# A nanobody against a secretion sorting domain

The binder covers a set of strands and adjoining loops on the secretion system C-terminal sorting domain-containing protein of Ornithobacterium rhinotracheale. This surface mixes aromatic and aliphatic side chains with lysines and small polar groups, and the nanobody meets it with its framework and all three CDR loops.

Target sequence: MKKYLLVLLLAIAYMHAESFGDFQRSEAVGCQSFENKIDQDRVKLSPNPAVDSFKVYVEDGEEIKGITIYSILGSVVFNKEVSSKSKKSIEINISNLKKGKYLVKVFFADNSSEVKPLIKQ

Starting nanobody: QVQLVESGGGLVQAGGSLRLSCAASGNLLRNYIMGWYRQTPGSQRELVATIFSARGRYAGNTNYVDSVKGRFTISGDNAKNTVYLQMSSLKPEDTAVYYCNLIAFDLDSEPTPDYWGQGTQVTVSS

The predicted pose of the binder on its target:
């Protein structure tokens, strides 16, 4: 009696541990961020797909201070301080990058950032 | 919705060590680039180190800025969804607010949100 109850309790605890990861999906993917920043479309990348270069177009009133590009495996393939002061766009040369998908992180003067996907052809 | 909570900052003498932690919670079923940035007053946030996670499993793909290579190590704990920055041989120039960042993405879709922690102060005295 005690032995089966203890085994049952351990099995219930084990099953709760296994299902804990599924429980964390209560938040919908694509919902706006509540803890860090308001989602905005503050920049656009063009052309995308890009061949040898692309431009980062900046919305009026925004100032870019830096750009970092990640491969989809997390490698940093470009990291440069830039200034969009008085400019509507900044051109980035990617002729040295392998074909594939990248993540372009744009840093703003207010210490916020925005990430945009880029396809290199 | 992803939340990031940093801990482990503090005051340490030059040559000492600290371990920073960044616990992630929320929707963790995507691919992530997690990392540490640091900032001193009047400067931009500087990349320190990053680590890749495939759907919550840290794959060991890491990057470091040159100034910390050999002194700092980034690692992940899959069971806790936590990333660590082990800082050794600390120098006064390592003094900064350290921020955790997470870029969430899927291979075939947008959006690609990124999230910031609130920061933890590291102060290295001479």
């Amino acid at each position: 009696m005690k032995k089966y109850l203890l085994v049952l309790l351990l099995a219930i605890a084990y099953m709760h541990a296994e299902s804990f990861g599924d429980f964390q999906r209560s938040e919908a993917v694509g919902c706006q961020s509540f803890e860090n920043k308001i989602d905005q479309d503050r920049v656009k990348l063009s052309p995308n797909p890009a061949v040898d270069s692309f431009k980062v177009y900046v919305e009026d009133g925004e100032e870019i201070k830096g750009i970092t590009i990640y491969s989809i495996l997390g490698s940093v393939v470009f990291n440069k301080e830039v200034s969009s002061k008085s400019k509507k766009s900044i051109e980035i040369n990617i002729s040295n990058l392998k074909k594939g998908k990248y993540l372009v992180k744009v840093f703003f003067a207010d210490n916020s950032s925005e990430v945009k996907p880029l396809i290199k052809q | 919705q992803v939340q990031l909570v940093e801990s482990g900052g503090g005051l340490v003498q030059a040559g000492g060590s600290l371990r920073l932690s960044c616990a992630a919670s929320g929707n963790l079923l995507r691919n992530y680039i997690m990392g540490w940035y640091r900032q001193t007053p009047g400067s931009q946030r500087e990349l320190v180190a990053t680590i890749f996670s495939a759907r919550g499993r840290y794959a060991g793909n890491t990057n470091y800025v040159d100034s910390v290579k050999g002194r700092f190590t980034i690692s992940g704990d899959n069971a806790k969804n936590t990333v660590y920055l082990q800082m050794s041989s600390l120098k006064p120039e390592d003094t900064a607010v350290y921020y955790c960042n997470l870029i969430a993405f899927d291979l075939d879709s947008e959006p690609t949100p990124d999230y910031w922690g609130q920061g933890t102060q590291v102060t290295v005295s001479s």

All structures and outcomes here are predictions from computer models, and none has been checked by experiment. Numbering runs sequentially along each chain, without an antibody scheme, and residues belong to the binder unless marked as the target's. Each design is built on and compared with the current lead, initially the starting nanobody.

## CDR1 and the base of CDR3

Met34Arg leaves the ranking essentially unchanged and is not kept. The binder shifts, but neither methionine nor arginine holds a steady target contact from this CDR1 position, which may be why the added charge matters so little.

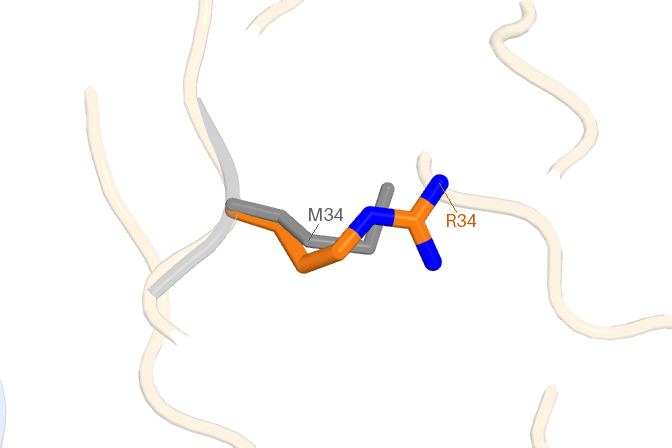
Met34Arg, with the old binder laid onto the new pose, the old side chain gray and the new one orange; target residues, blue in close-ups, are too distant to appear. Dashes in these pictures mark polar contacts in a single prediction; only those that persist from model to model count as bonds in the text.

With Ile33Pro, the design ranks far worse. Ile33 rests against target Tyr70 and Gly74, whereas the variant cannot be placed reliably on the target. Proline may both spoil that fit and constrain the CDR1 backbone.

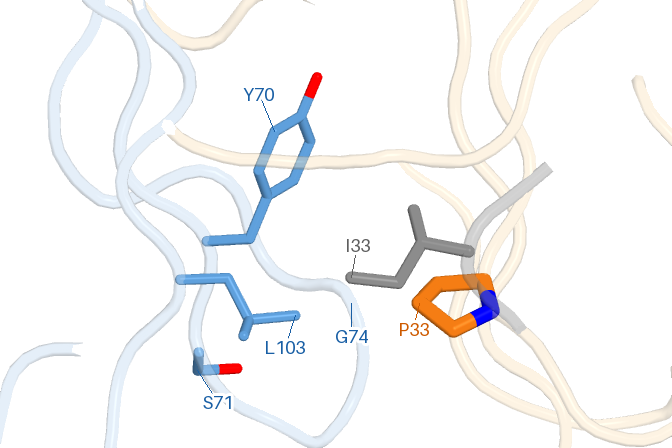
Ile33Pro laid onto the earlier pose, with target Tyr70, Ser71, Gly74 and Leu103.

Leu29Phe, Asn101Phe and Ile103Val together are computed to be strongly unfavorable. In the current lead, Leu29 has no lasting target contact, Asn101 hydrogen-bonds to target Lys105, and Ile103 sits against target Tyr70 and Val115. Phenylalanine cannot accept that hydrogen bond and valine offers less packing surface, but the variant's pose is uncertain and no single replacement can be blamed.

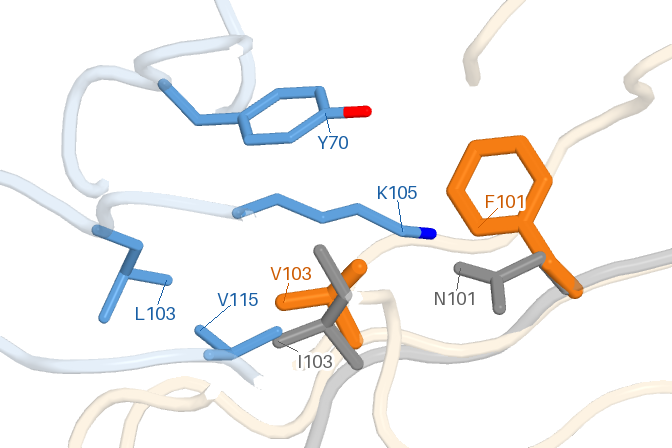
Ile103Val and Asn101Phe on the earlier pose, with target Tyr70, Leu103, Lys105 and Val115.

Combining Ile33Thr, Ile103Asn and Asp114Gly makes the modelled interface deteriorate sharply, leaving no dependable pose. The isoleucines that cover target Tyr70 become polar, and glycine removes the side chain that forms a salt bridge with target Lys105. Asp114 also hydrogen-bonds to target Ser113 and touches target Val115, so several losses could contribute.

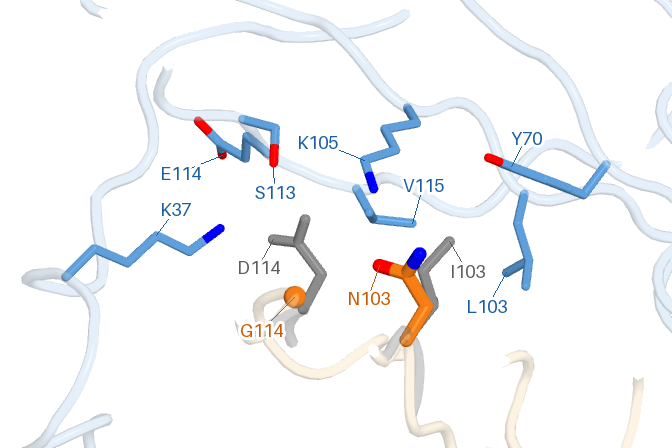
Asp114Gly and Ile103Asn on the earlier pose, near target Tyr70, Lys105, Ser113 and Val115.

## CDR2 and the neighboring loops

The pair Phe52Leu and Glu110Asp ranks better and becomes the current lead. In a shifted pose, Leu52 retains the contact with target Leu73, though not the one phenylalanine makes with target Gly74. Asp110 lies against target Pro117, as glutamate does. Smaller side chains may settle more easily here, but their separate contributions are unknown.

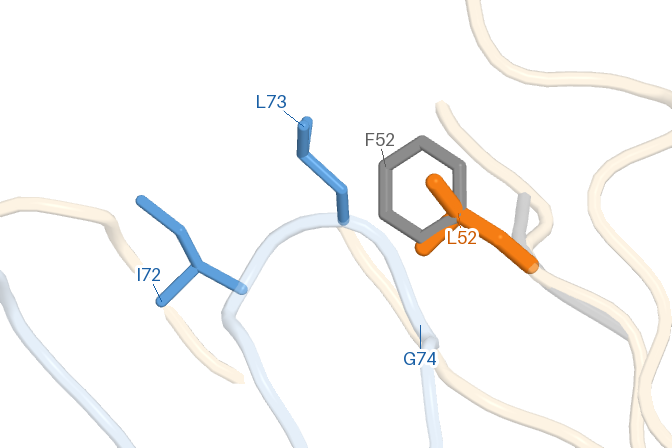
Phe52Leu, with the old binder laid onto the new pose, beside target Ile72, Leu73 and Gly74.

Tyr115Val is computed to be roughly neutral and is not carried forward. The tyrosine's contact with target Asn36 disappears, and Thr112 lets go of target Val115 as the binder moves. New contacts may compensate: Tyr37 hydrogen-bonds to target Lys105, Gln44 reaches target Glu81, and Leu52 meets target Gly74.

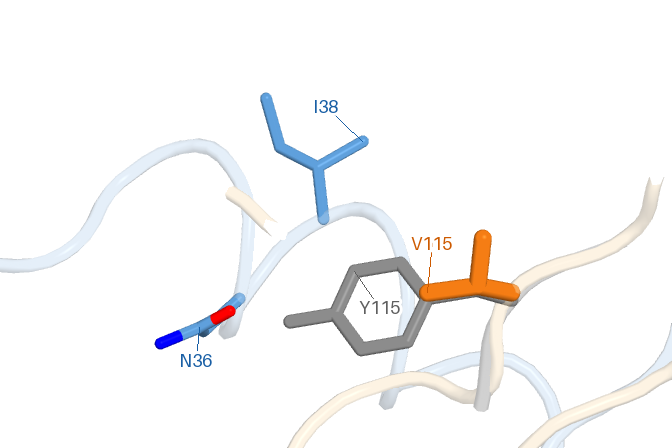
Tyr115Val with target Asn36 and Ile38.

A design carrying Leu52Val, Ser109Pro and Asp114Ser is predicted to bind much worse, and its placement is unresolved. Serine cannot reproduce the salt bridge from Asp114 to target Lys105. Valine also shortens the side chain facing target Leu73, and proline restricts CDR3 where Ser109 grazes target Lys101, so the cause remains ambiguous.

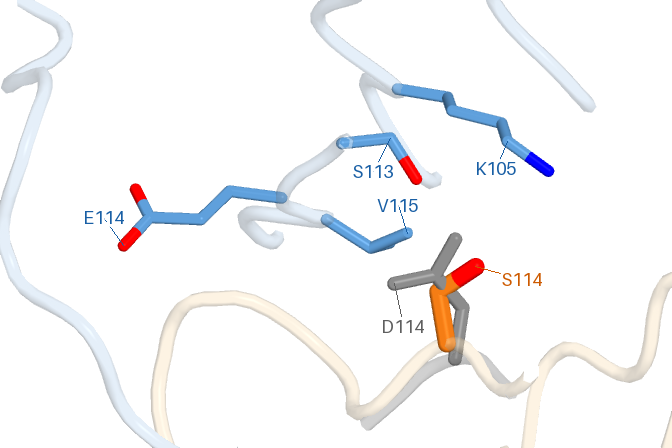
Asp114Ser on the earlier pose, with target Lys105, Ser113, Glu114 and Val115.

Ile33Gly with Leu52Met ranks far below the current lead and yields no trustworthy complex. Glycine removes the side chain covering target Tyr70 and Gly74, while methionine puts a more flexible one by target Leu73. The result fits a need for Ile33, as the proline variant suggests, without isolating it.

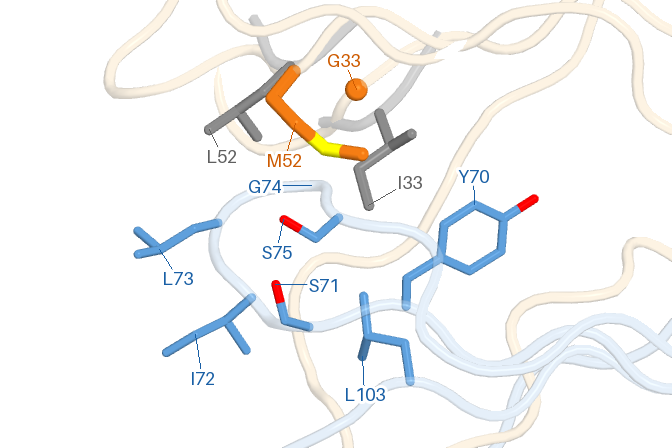
Leu52Met and Ile33Gly on the earlier pose, near target Tyr70, Leu73 and Gly74.

## The middle of CDR3

On replacement Thr112Val, the modelled interface improves, giving a new lead. Like threonine, valine nestles against target Leu103 and Val115, and a hydrogen bond to the backbone of target Val115 persists through valine's own backbone. Trading a hydroxyl for a methyl plausibly suits these nonpolar neighbors. The pose also adjusts: Asp110 gains a salt bridge to target Lys116, while Asp106 loses a backbone hydrogen bond to target Lys101.

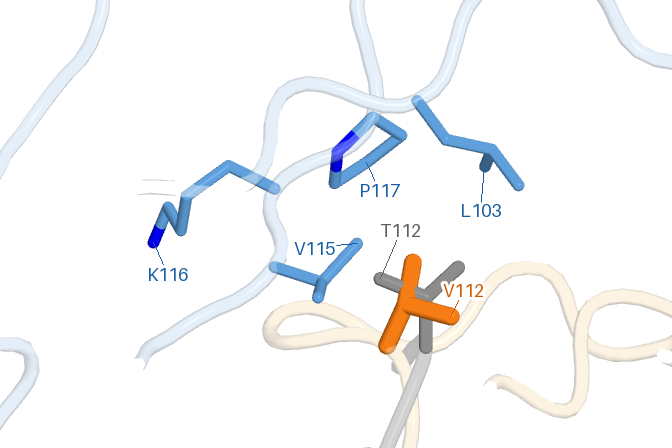
Thr112Val, with the old binder laid onto the new pose, among target Leu103, Val115, Lys116 and Pro117.

Asp106Arg, Pro111Asp and Pro113Tyr are jointly computed to be favorable, and all three enter the current lead. Arg106 regains the backbone hydrogen bond to target Lys101. Asp111 gives up proline's glancing contact with target residues 114 to 116, and position 113 has no steady partner before or after.

As the binder resettles, Tyr37 leans on target Lys105 and the Ser109 backbone bonds to target Lys101, while the Asp110 salt bridge and Val112 backbone bond are lost. Removing two prolines may let the loop fit differently, but no one replacement can take the credit.

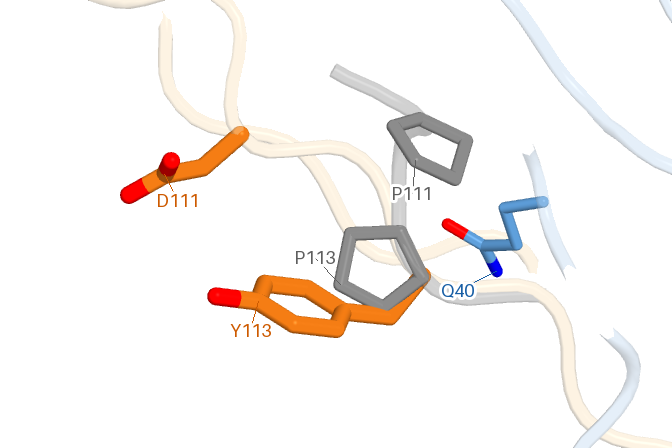
Pro111Asp and Pro113Tyr, with the old binder laid onto the new pose, and target Gln40.

## CDR3 around the target's lysines

Asn101Lys plus Tyr115Phe ranks far worse, with no well-defined binding mode. Asn101 hydrogen-bonds to target Lys105, so a lysine here would probably bring like charges together. Tyr115 has no stable target contact in the current lead, making the lysine the likelier cause, although the pair does not prove it.

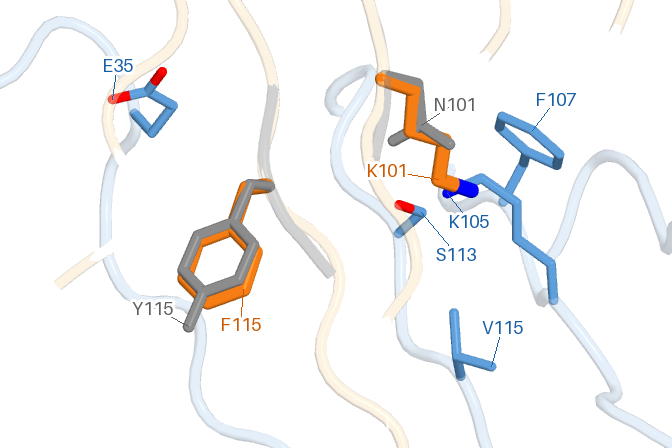
Asn101Lys and Tyr115Phe on the earlier pose, near target Glu35, Lys105 and Phe107.

The Asp114Asn design is predicted to bind worse. Asparagine still hydrogen-bonds to target Ser113, adds a bond to that residue's backbone and stays against target Val115, but the salt bridge to target Lys105 is gone. Around that lysine, Tyr37 gains a hydrogen bond and Ile103 gains packing, while Trp116 loses contact. Since asparagine nearly matches aspartate in shape, the negative charge appears to be what matters.

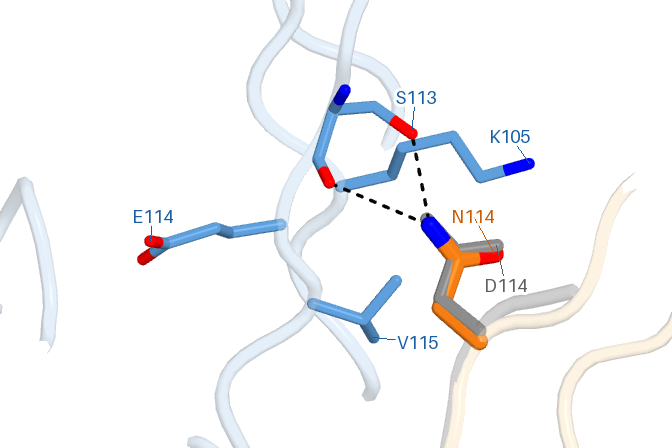
Asp114Asn with target Lys105, Ser113, Glu114 and Val115.

With Asn101Gln, the modelled interface deteriorates. The pose moves, and the hydrogen bond to target Lys105 gives way to faint contact with that lysine and target Tyr70. Glutamine has the same amide group, so its extra length is probably a poorer fit.

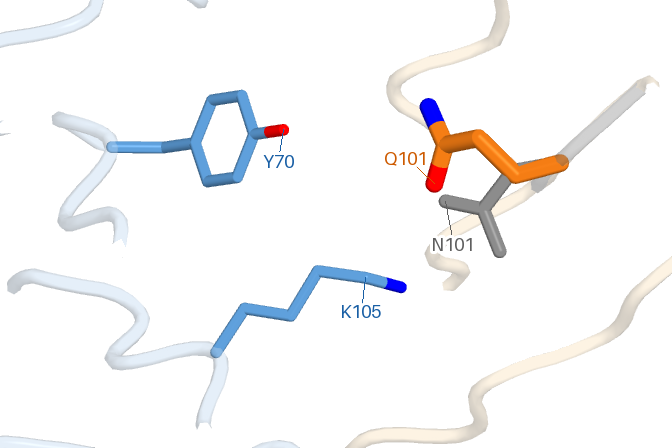
Asn101Gln, with the old binder laid onto the new pose, beside target Tyr70 and Lys105.

Pairing Asn101Gln with Ser109Asp is computed to be highly unfavorable. The contacts do not explain this: despite a shift, Gln101 here bonds to target Lys105, and Asp109 keeps serine's backbone bond to target Lys101. The drop exceeds that of Asn101Gln alone, suggesting that Asp109 adds a cost, at least in this combination.

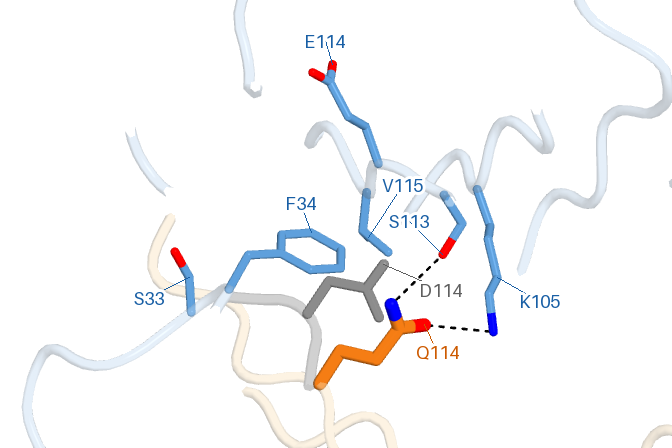
Ser109Asp with target Met1 and Lys101.

Ile33Val together with Asp114Gln is predicted to bind far worse, and no convincing pose emerges. Valine trims the side chain lying on target Tyr70 and Gly74, and glutamine removes the charge paired with target Lys105. Either or both could be responsible.

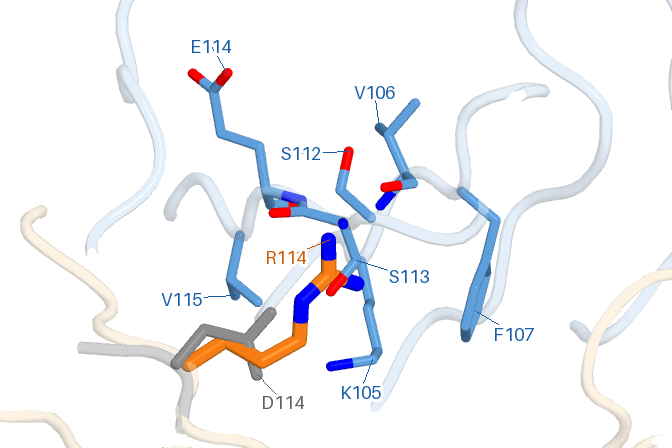
Asp114Gln near target Lys105, Ser113 and Val115.

The design with Leu107Phe and Asp114Arg ranks much worse and lacks a reliable placement. Arginine would set a positive charge beside target Lys105 in place of the salt bridge. Repulsion is plausible, though a bulkier ring where Leu107 meets target Ile72 may also interfere.

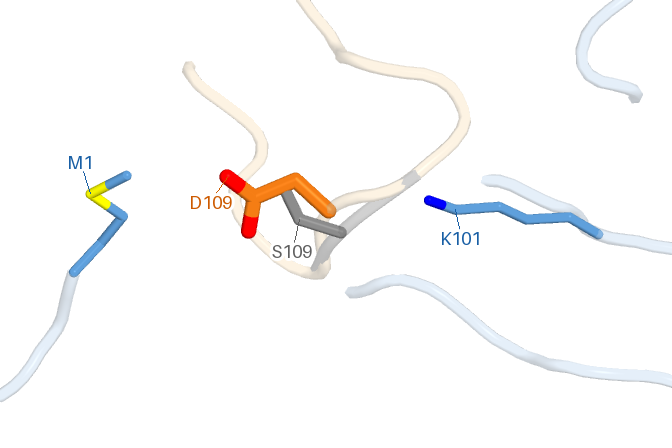
Asp114Arg on the earlier pose, near target Lys105, Phe107, Ser113 and Val115.

Tyr115Thr ranks about level with the current lead, which stays in place. Neither side chain engages the target steadily, consistent with the earlier tolerance of valine here. The binder shifts and Val112 loses its contact with target Pro117, at no evident cost.

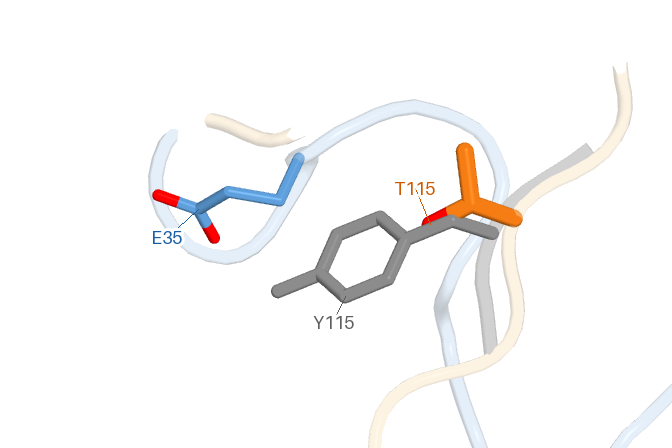
Tyr115Thr with target Glu35.

## The whole interface

The best design carries Phe52Leu, Asp106Arg, Glu110Asp, Pro111Asp, Thr112Val and Pro113Tyr. It ranks far better than the starting nanobody, and its interface is predicted with confidence.

Final sequence: QVQLVESGGGLVQAGGSLRLSCAASGNLLRNYIMGWYRQTPGSQRELVATILSARGRYAGNTNYVDSVKGRFTISGDNAKNTVYLQMSSLKPEDTAVYYCNLIAFRLDSDDVYDYWGQGTQVTVSS

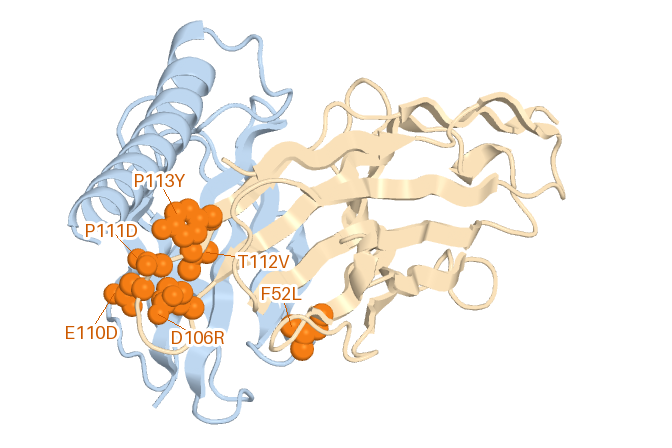
The final complex, with the target pale blue, the binder pale orange and side chains that differ from the start as orange spheres.

The predictions favor well-fitted polar partners for target Lys105: a negative charge at binder position 114 and the short amide of asparagine at 101. Around them, they favor nonpolar cover, with Ile33 and Ile103 on target Tyr70, Leu52 on target Leu73, Phe105 and Leu107 on target Ile72, and valine rather than threonine at 112 against target Leu103 and Val115. Among these packing positions, only 33 and 112 are probed by single replacements.

The framework contributes too, although these contacts are never varied: Tyr37 and Trp116 lie against target Lys105 and Phe107, while Asn61 and Asn63 hydrogen-bond to the backbone of the target loop spanning Leu73 to Val76.

Binder positions 34 and 115 tolerate the single replacements tried, and the middle of CDR3 offers room for change, with caution at Ser109. The models argue against neutralizing or reversing the charge of Asp114, enlarging Asn101, or exchanging Ile33 for proline and, less certainly, for smaller side chains.